Q: A lysine on one of the target's helices sits among aromatic and acidic side chains of an antibody Fv. The target is an antibiotic biosynthesis monooxygenase from Pseudorhodobacter.

Target sequence: MVLTILAQIQAVPGKEDALIAEMHKLIAATRQEAGCLQYDMHRDNDKPGFFMFYENWETRDLWLDHMKAPHLAAYNAATKGWIESLTLNEMTRVG

Starting Fv, numbered sequentially along each chain: VH: EVQLVESGGVLVKPGGSLKLSCAASGFEPGFSEESWVRQTPEKRLEWVATIWNKDGGPYYTDDVKGRFTVSRDNARNNLFLQMSHLRSEDTGIYYCSRFELVPWKEFWGRGTTLTVSS VL: DIQMTQSPTSLSVSVGETVTITCRISENREHFMAWYQQKEGKSPQLLVYAAYILADGVPSRFSGSGSGTQYSLKINSLQSEDFGNYYCQHEHGSRETFGGGTKVEIK

Here is the predicted structure of the unmutated complex.
């Protein structure tokens, strides 16, 4: 069963460009992982510090492997203090 | 204040059953990995079981499959380890641990001691 | 199955010395490796994760390194509070493995 993940990120003001640069590194590495079907970053058109990852994974177990990937850990370390809030939702497509 | 508190460890005879509990308090809702890790009398650390928050997993070390069941009571934020067919090799201090991903934080309880002996 | 070997089993050292602890793992790929410190009578505490990233509040004299089949924890200029047990830990597929441990004690 394909798993959809929505990750909503509010950047600390003034850190938006630095955060995007690190997100591009994260995206490039994540798209090489087994089971990653889609991994796309979006920026809100009205709120310049708000971002959303839209992700689709072949299985939840492969997504859990991603949560312990070295490149995700490196991203979290590099962006420490740049994110005000993060929300993760695990979802199933119903339409 | 964030706390993990294990309970239920006692002396049990081989072949017996026991349920360990881990009460979590002070944690905010979020995505987390919760585990049982035991420490032998020889000070070795052995992973026992993992469950991701809600119904993720469970995962078990091979030695305990079919004998142990990890579960959660999400309403009370409690983690459990139901054990059966206990062996002397199961003797040790049982820790619960909680790993939160954003920000990266890890918490350990104080442990509860299980002794399996005649 | 993945095999993991931690060495040495024990070290007898003086304050100010440099200590290196090694964990070897059978599969040659990038691993999520962690290092833990456990002081007498306490639960384990995370020092390093993802091979090289220091956990919050860990002094900079600790460092992790390695890739592939070999990972190391280094303690530069060991302090008196650093005596205790150290464990490497690997995680993949939500399954965890701990190294056998290294006791670091005063000479």
């Amino acid at each position: 069963m394909v798993l959809t993940i929505l990750a909503q990120i509010q950047a600390v003001p003034g850190k938006e460009d630095a955060l995007i640069a690190e997100m591009h590194k994260l995206i490039a590495a994540t798209r090489q992982e087994a089971g990653c079907l889609q991994y796309d970053m979006h920026r809100d058109n009205d709120k310049p510090g708000f971002f959303m990852f839209y992700e689709n994974w072949e299985t939840r177990d492969l997504w859990l492997d991603h949560m312990k990937a070295p490149h995700l850990a490196a991203y979290n370390a590099a962006t420490k203090g740049w994110i005000e809030s993060l929300t993760l939702n695990e979802m199933t497509r119903v339409g | 204040e964030v706390q993990l508190v294990e309970s239920g460890g006692v002396l049990v005879k081989p072949g017996g059953s026991l349920k360990l509990s881990c009460a979590a308090s002070g944690f905010e809702p979020g995505f987390s990995e919760e585990s049982w890790v035991r420490q032998t009398p020889e000070k070795r650390l052995e992973w026992v079981a993992t469950i991701w928050n809600k119904d993720g997993g469970p995962y078990y070390t091979d030695d305990v499959k079919g004998r142990f069941t990890v579960s959660r009571d999400n309403a009370r934020n409690n983690l459990f380890l139901q054990m059966s067919h206990l062996r002397s090799e199961d003797t040790g201090i049982y820790y619960c641990s909680r790993f939160e991903l954003v920000p990266w934080k890890e918490f350990w309880g104080r442990g509860t001691t299980l002794t399996v002996s005649s | 199955d993945i095999q993991m070997t931690q060495s040495p089993t024990s070290l007898s050292v003086s304050v100010g010395e440099t200590v290196t602890i090694t964990c070897r793992i059978s599969e040659n790929r990038e691993h999520f490796m962690a290092w833990y410190q456990q002081k007498e009578g306490k639960s384990p505490q995370l020092l390093v994760y993802a091979a090289y990233i220091l956990a919050d509040g860990v002094p900079s004299r600790f460092s992790g390194s390695g890739s592939g089949t070999q990972y190391s924890l280094k303690i530069n200029s060991l302090q008196s509070e650093d005596f205790g047990n150290y464990y490497c830990q690997h995680e993949h597929g939500s399954r965890e493995t701990f190294g056998g441990g290294t006791k670091v004690e005063i000479k």

What surrounds that lysine?

A: It is target K68. Heavy F99, heavy W104 and light F32 pack against it, while heavy E33 and light E91 form salt bridges with it. All structures and outcomes here are computed, not measured.

Q: Light F32 touches K68, and light Y49 rests on target A73. Do F32D and Y49M leave binding intact?

A: No, they are predicted to impair it. D32 touches target P70 instead, and M49 has no lasting contact. Lost aromatic packing or the added negative charge may be responsible.

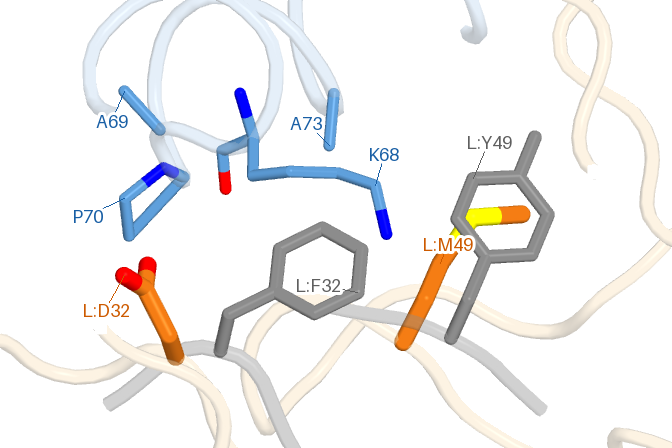
Light F32D and Y49M near K68, P70 and A73, with old side chains gray, new ones orange and target residues blue. In every panel, a dashed line is a polar contact in that particular model; only those that persist from model to model count as bonds in the text.

Q: Heavy F31 packs against target W63 and L88, and heavy W52 against L64. Should I expect F31N and W52N to boost binding?

A: No, expect a steep decline. The variant cannot be placed reliably on the target. Small, polar asparagines probably cover this hydrophobic patch poorly.

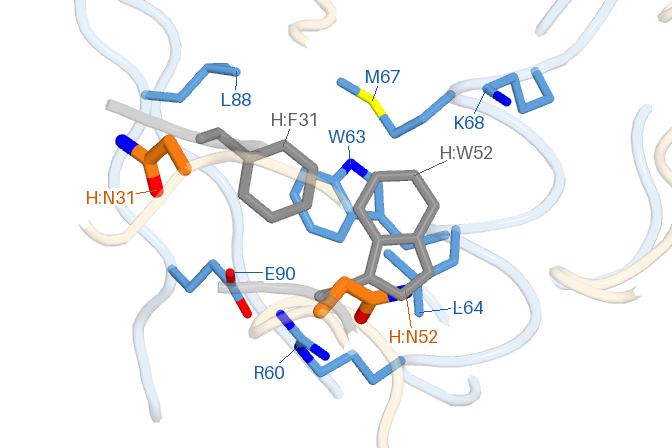
Heavy F31N and W52N, laid onto the earlier pose, near target W63, L64 and L88.

Q: Light I53 lies against target A73 and A77, and light D56 pairs with K80. What happens to binding with I53L and D56Y?

A: It is predicted to stay roughly unchanged. Leucine keeps both alanine contacts, while Y56 only grazes K80, suggesting that this salt bridge is dispensable.

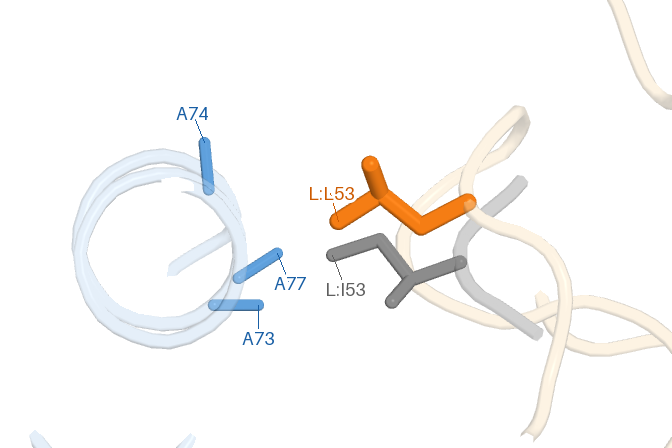
Light I53L beside target A73, A74 and A77.

Q: Heavy G56 brushes target R60, and light D56 still pairs with K80. Is the variant with heavy G56Q and light D56W a stronger binder than the running best?

A: No, it is predicted to be weaker. Q56 hydrogen-bonds to R60 and packs against it, and W56 leans on K80. These new contacts do not explain the decline.

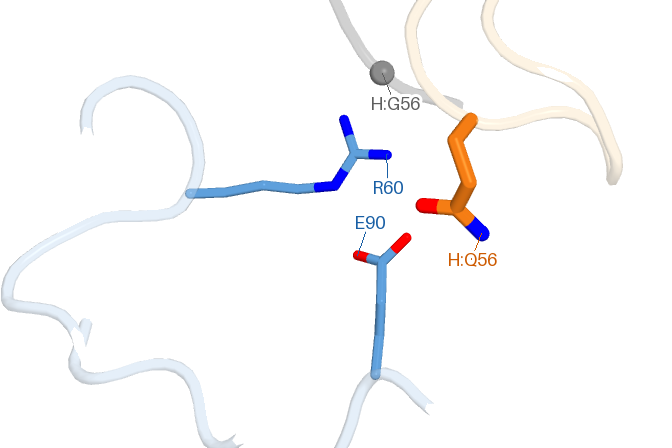
Heavy G56Q near target R60 and E90.

Q: Heavy V102 packs against target L86, and light S94 skims L64 and D65. Do V102T and S94D make the association less stable?

A: Yes, much less stable in the prediction, with no dependable binding pose. Threonine brings a hydroxyl to a hydrophobic contact, and aspartate may repel D65. Either could be the cause.

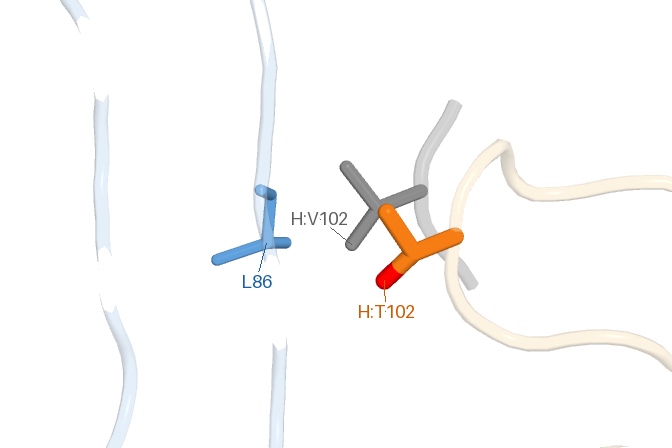
Heavy V102T beside target L86.

Q: Light A50 just reaches target A73, and light S94 sits by L64 and D65. Do A50W and S94M leave binding intact?

A: No, they are predicted to impair it severely, and the pose is again uncertain. The larger side chains may not fit, especially tryptophan so near the target's surface.

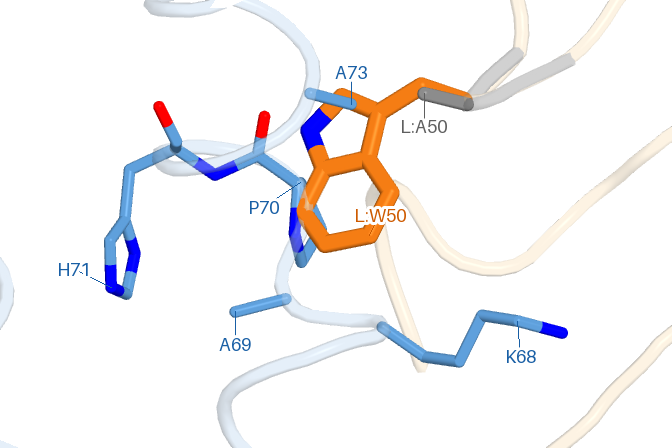
Light A50W, laid onto the earlier pose, near target P70 and A73.

Q: Heavy W104 flanks target K68, and the backbone of light G93 hydrogen-bonds to D65. Should I expect W104Y and G93S to boost binding?

A: No, expect no change. Y104 hydrogen-bonds to the backbone of target M67 and packs against A73, while S93 hardly reaches D65. Gains and losses may cancel.

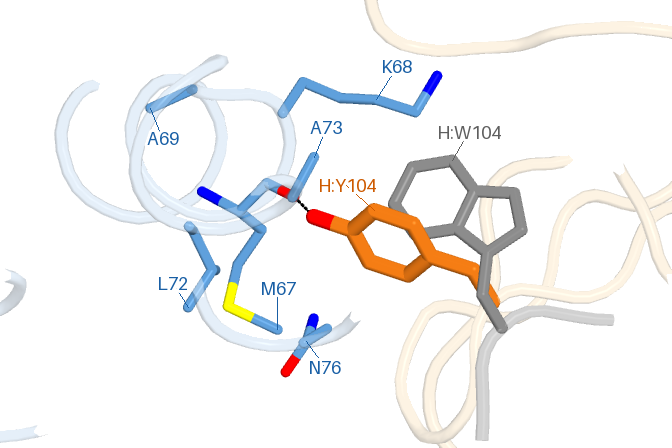
Heavy W104Y near target M67, K68 and A73.

Q: Heavy D55 has no consistent contact, and light F32 lies against target K68. What happens to binding with D55R and F32R?

A: It is predicted to improve, and this becomes the running best. R55 forms a salt bridge with target E90 and contacts R60 despite their like charges. R32 hydrogen-bonds to the D65 backbone and packs against P70. Both arginines plausibly suit the nearby acids, though their contributions cannot be separated.

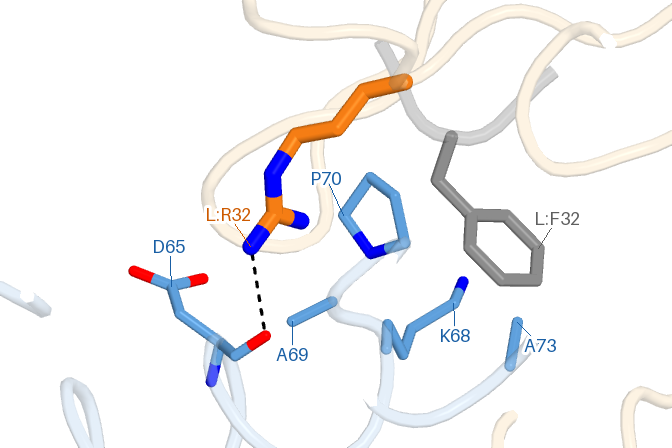
Light F32R near target D65, K68 and P70.

Q: Heavy K54 makes a backbone hydrogen bond with target R60, and heavy G57 has no regular partner. Is the K54N, G57E variant a stronger binder than the running best?

A: Yes, it is predicted to be stronger, so both mutations carry forward. Neither new residue holds a contact, but heavy F31, Y59 and L101 gain packing on target L88, L64 and L72, respectively. The effect may be indirect, through loop shape or less positive charge near R60.

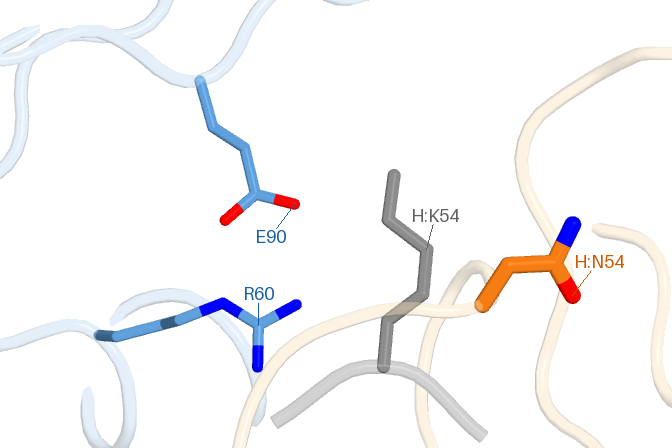
Heavy K54N near target R60 and E90.

Q: Heavy G56 lies at the edge of target R60, and heavy F99 presses on K68. Do G56V and F99I make the association less stable?

A: Yes, far less stable as modelled. V56 makes no steady contact, I99 scarcely meets K68, and light E91 loses its salt bridge to that lysine. Removing the ring may loosen the pocket, and valine may strain the loop.

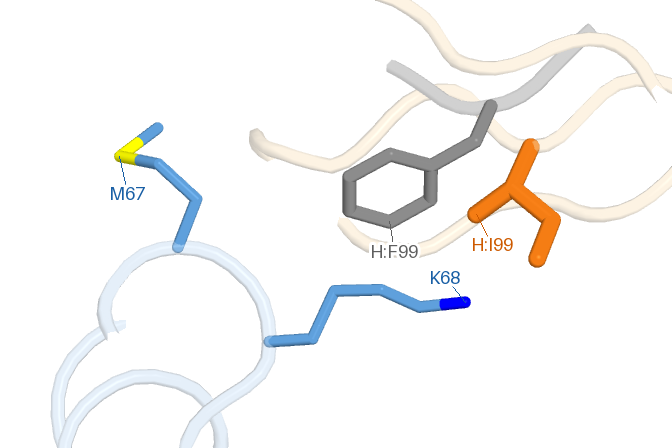
Heavy F99I beside target M67 and K68.

Q: Heavy F99 packs against target K68, and light E30 grazes P70. Do F99W and E30L leave binding intact?

A: Yes, and they are predicted to improve it, giving a new running best. W99 keeps the K68 contact, while L30 remains marginal. The broader ring may cradle the lysine better, though E30L could contribute.

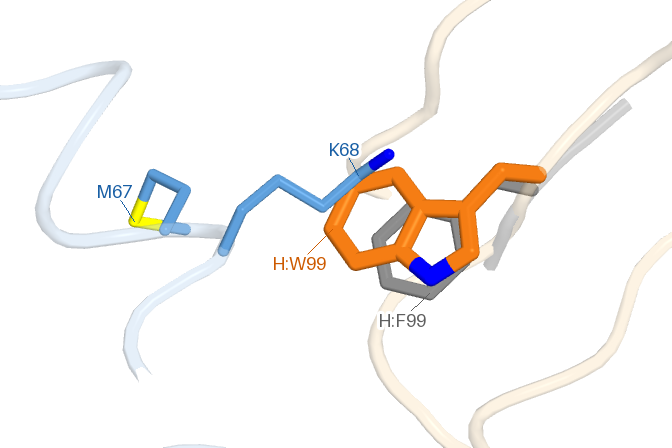
Heavy F99W beside target M67 and K68.

Q: Light A50 now rests on target P70, and light D56 pairs with K80. Should I expect A50P and D56I to boost binding?

A: No, expect a large decline. P50 still touches P70, but light H31 loses that contact, and I56 only brushes K80. Since losing this salt bridge was tolerated earlier, loop distortion by proline is a plausible cause.

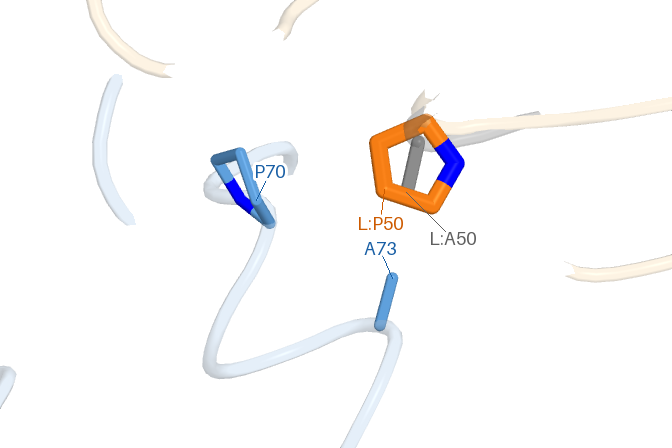
Light A50P near target P70 and A73.

Q: Heavy L101 packs against target M67 and L72 and makes a backbone hydrogen bond with N76. Light S94 skims L64 and D65. What happens to binding with L101V and S94F?

A: It is predicted to get much weaker. V101 keeps only M67. F94 packs against D61, L64 and D65, while heavy Y59 loses its packing on D61 and L64. Valine may be too short, and phenylalanine may displace Y59.

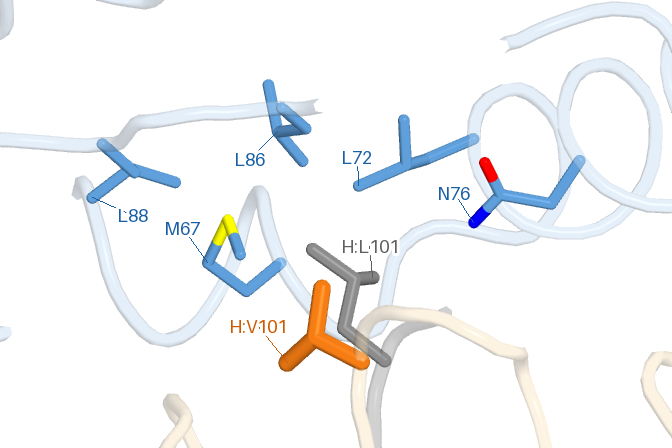
Heavy L101V near target M67, L72 and N76.

Q: Heavy R55 pairs with target E90 close to R60, and heavy W99 covers K68. Is the R55N, W99F variant a stronger binder than the running best?

A: No, it is predicted to be far weaker. N55 hydrogen-bonds to R60 but gives up the salt bridge, and F99 still meets K68. The lost charge pair and the smaller ring may both matter.

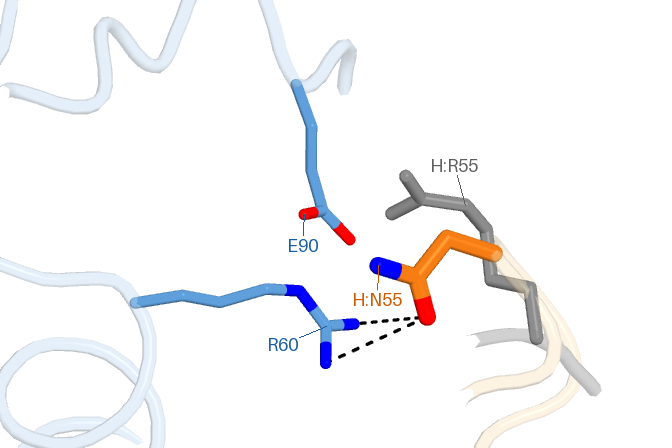
Heavy R55N near target R60 and E90.

Q: Heavy W99 lies against target K68, and light S94 borders L64 and D65. Do W99L and S94T make the association less stable?

A: Yes, a large loss of stability is predicted. L99 hardly reaches K68, and T94 has no stable contact. As with isoleucine, the missing aromatic face is a likely factor.

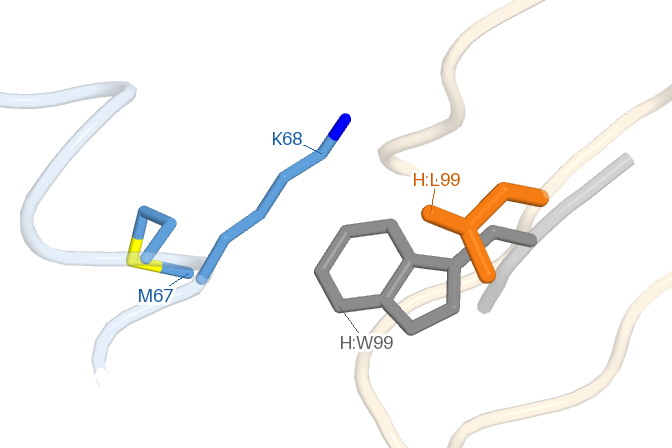
Heavy W99L beside target M67 and K68.

Q: Which design is best overall?

A: The one with heavy K54N, D55R, G57E and F99W, plus light E30L and F32R. It has a confidently modelled interface and is predicted to bind far better than the start.

Final sequence: VH: EVQLVESGGVLVKPGGSLKLSCAASGFEPGFSEESWVRQTPEKRLEWVATIWNNRGEPYYTDDVKGRFTVSRDNARNNLFLQMSHLRSEDTGIYYCSRWELVPWKEFWGRGTTLTVSS VL: DIQMTQSPTSLSVSVGETVTITCRISENRLHRMAWYQQKEGKSPQLLVYAAYILADGVPSRFSGSGSGTQYSLKINSLQSEDFGNYYCQHEHGSRETFGGGTKVEIK

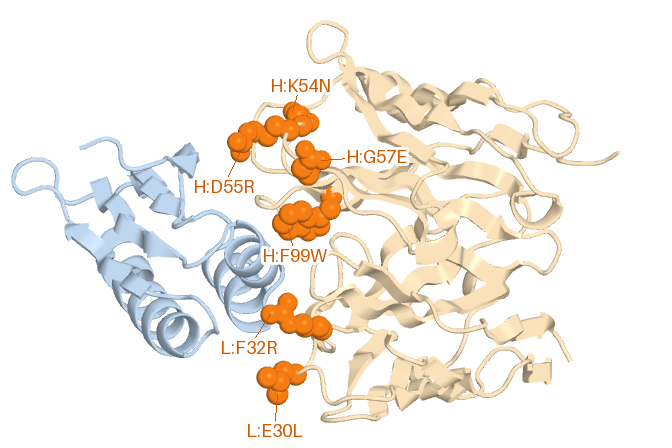
The final complex, with the target pale blue, the binder pale orange and side chains that differ from the start as orange spheres.

Q: What does this target want from a binder?

A: The predictions favor enclosing target K68 with aromatic rings, notably tryptophan at heavy 99, and the acids heavy E33 and light E91. They favor large hydrophobic residues at heavy 31, 52 and 101 over target W63, L64, M67, L72 and L88. Arginine suits heavy 55, facing E90, and light 32, beside D65.

Because the mutations come in pairs, individual effects remain inferences. Still, the predictions argue against aliphatic residues at heavy 99, small polar ones at heavy 31 and 52, and shortening heavy L101. They also favor leaving heavy G56, light A50 and light S94 small, as every trial enlarging one of them fares worse.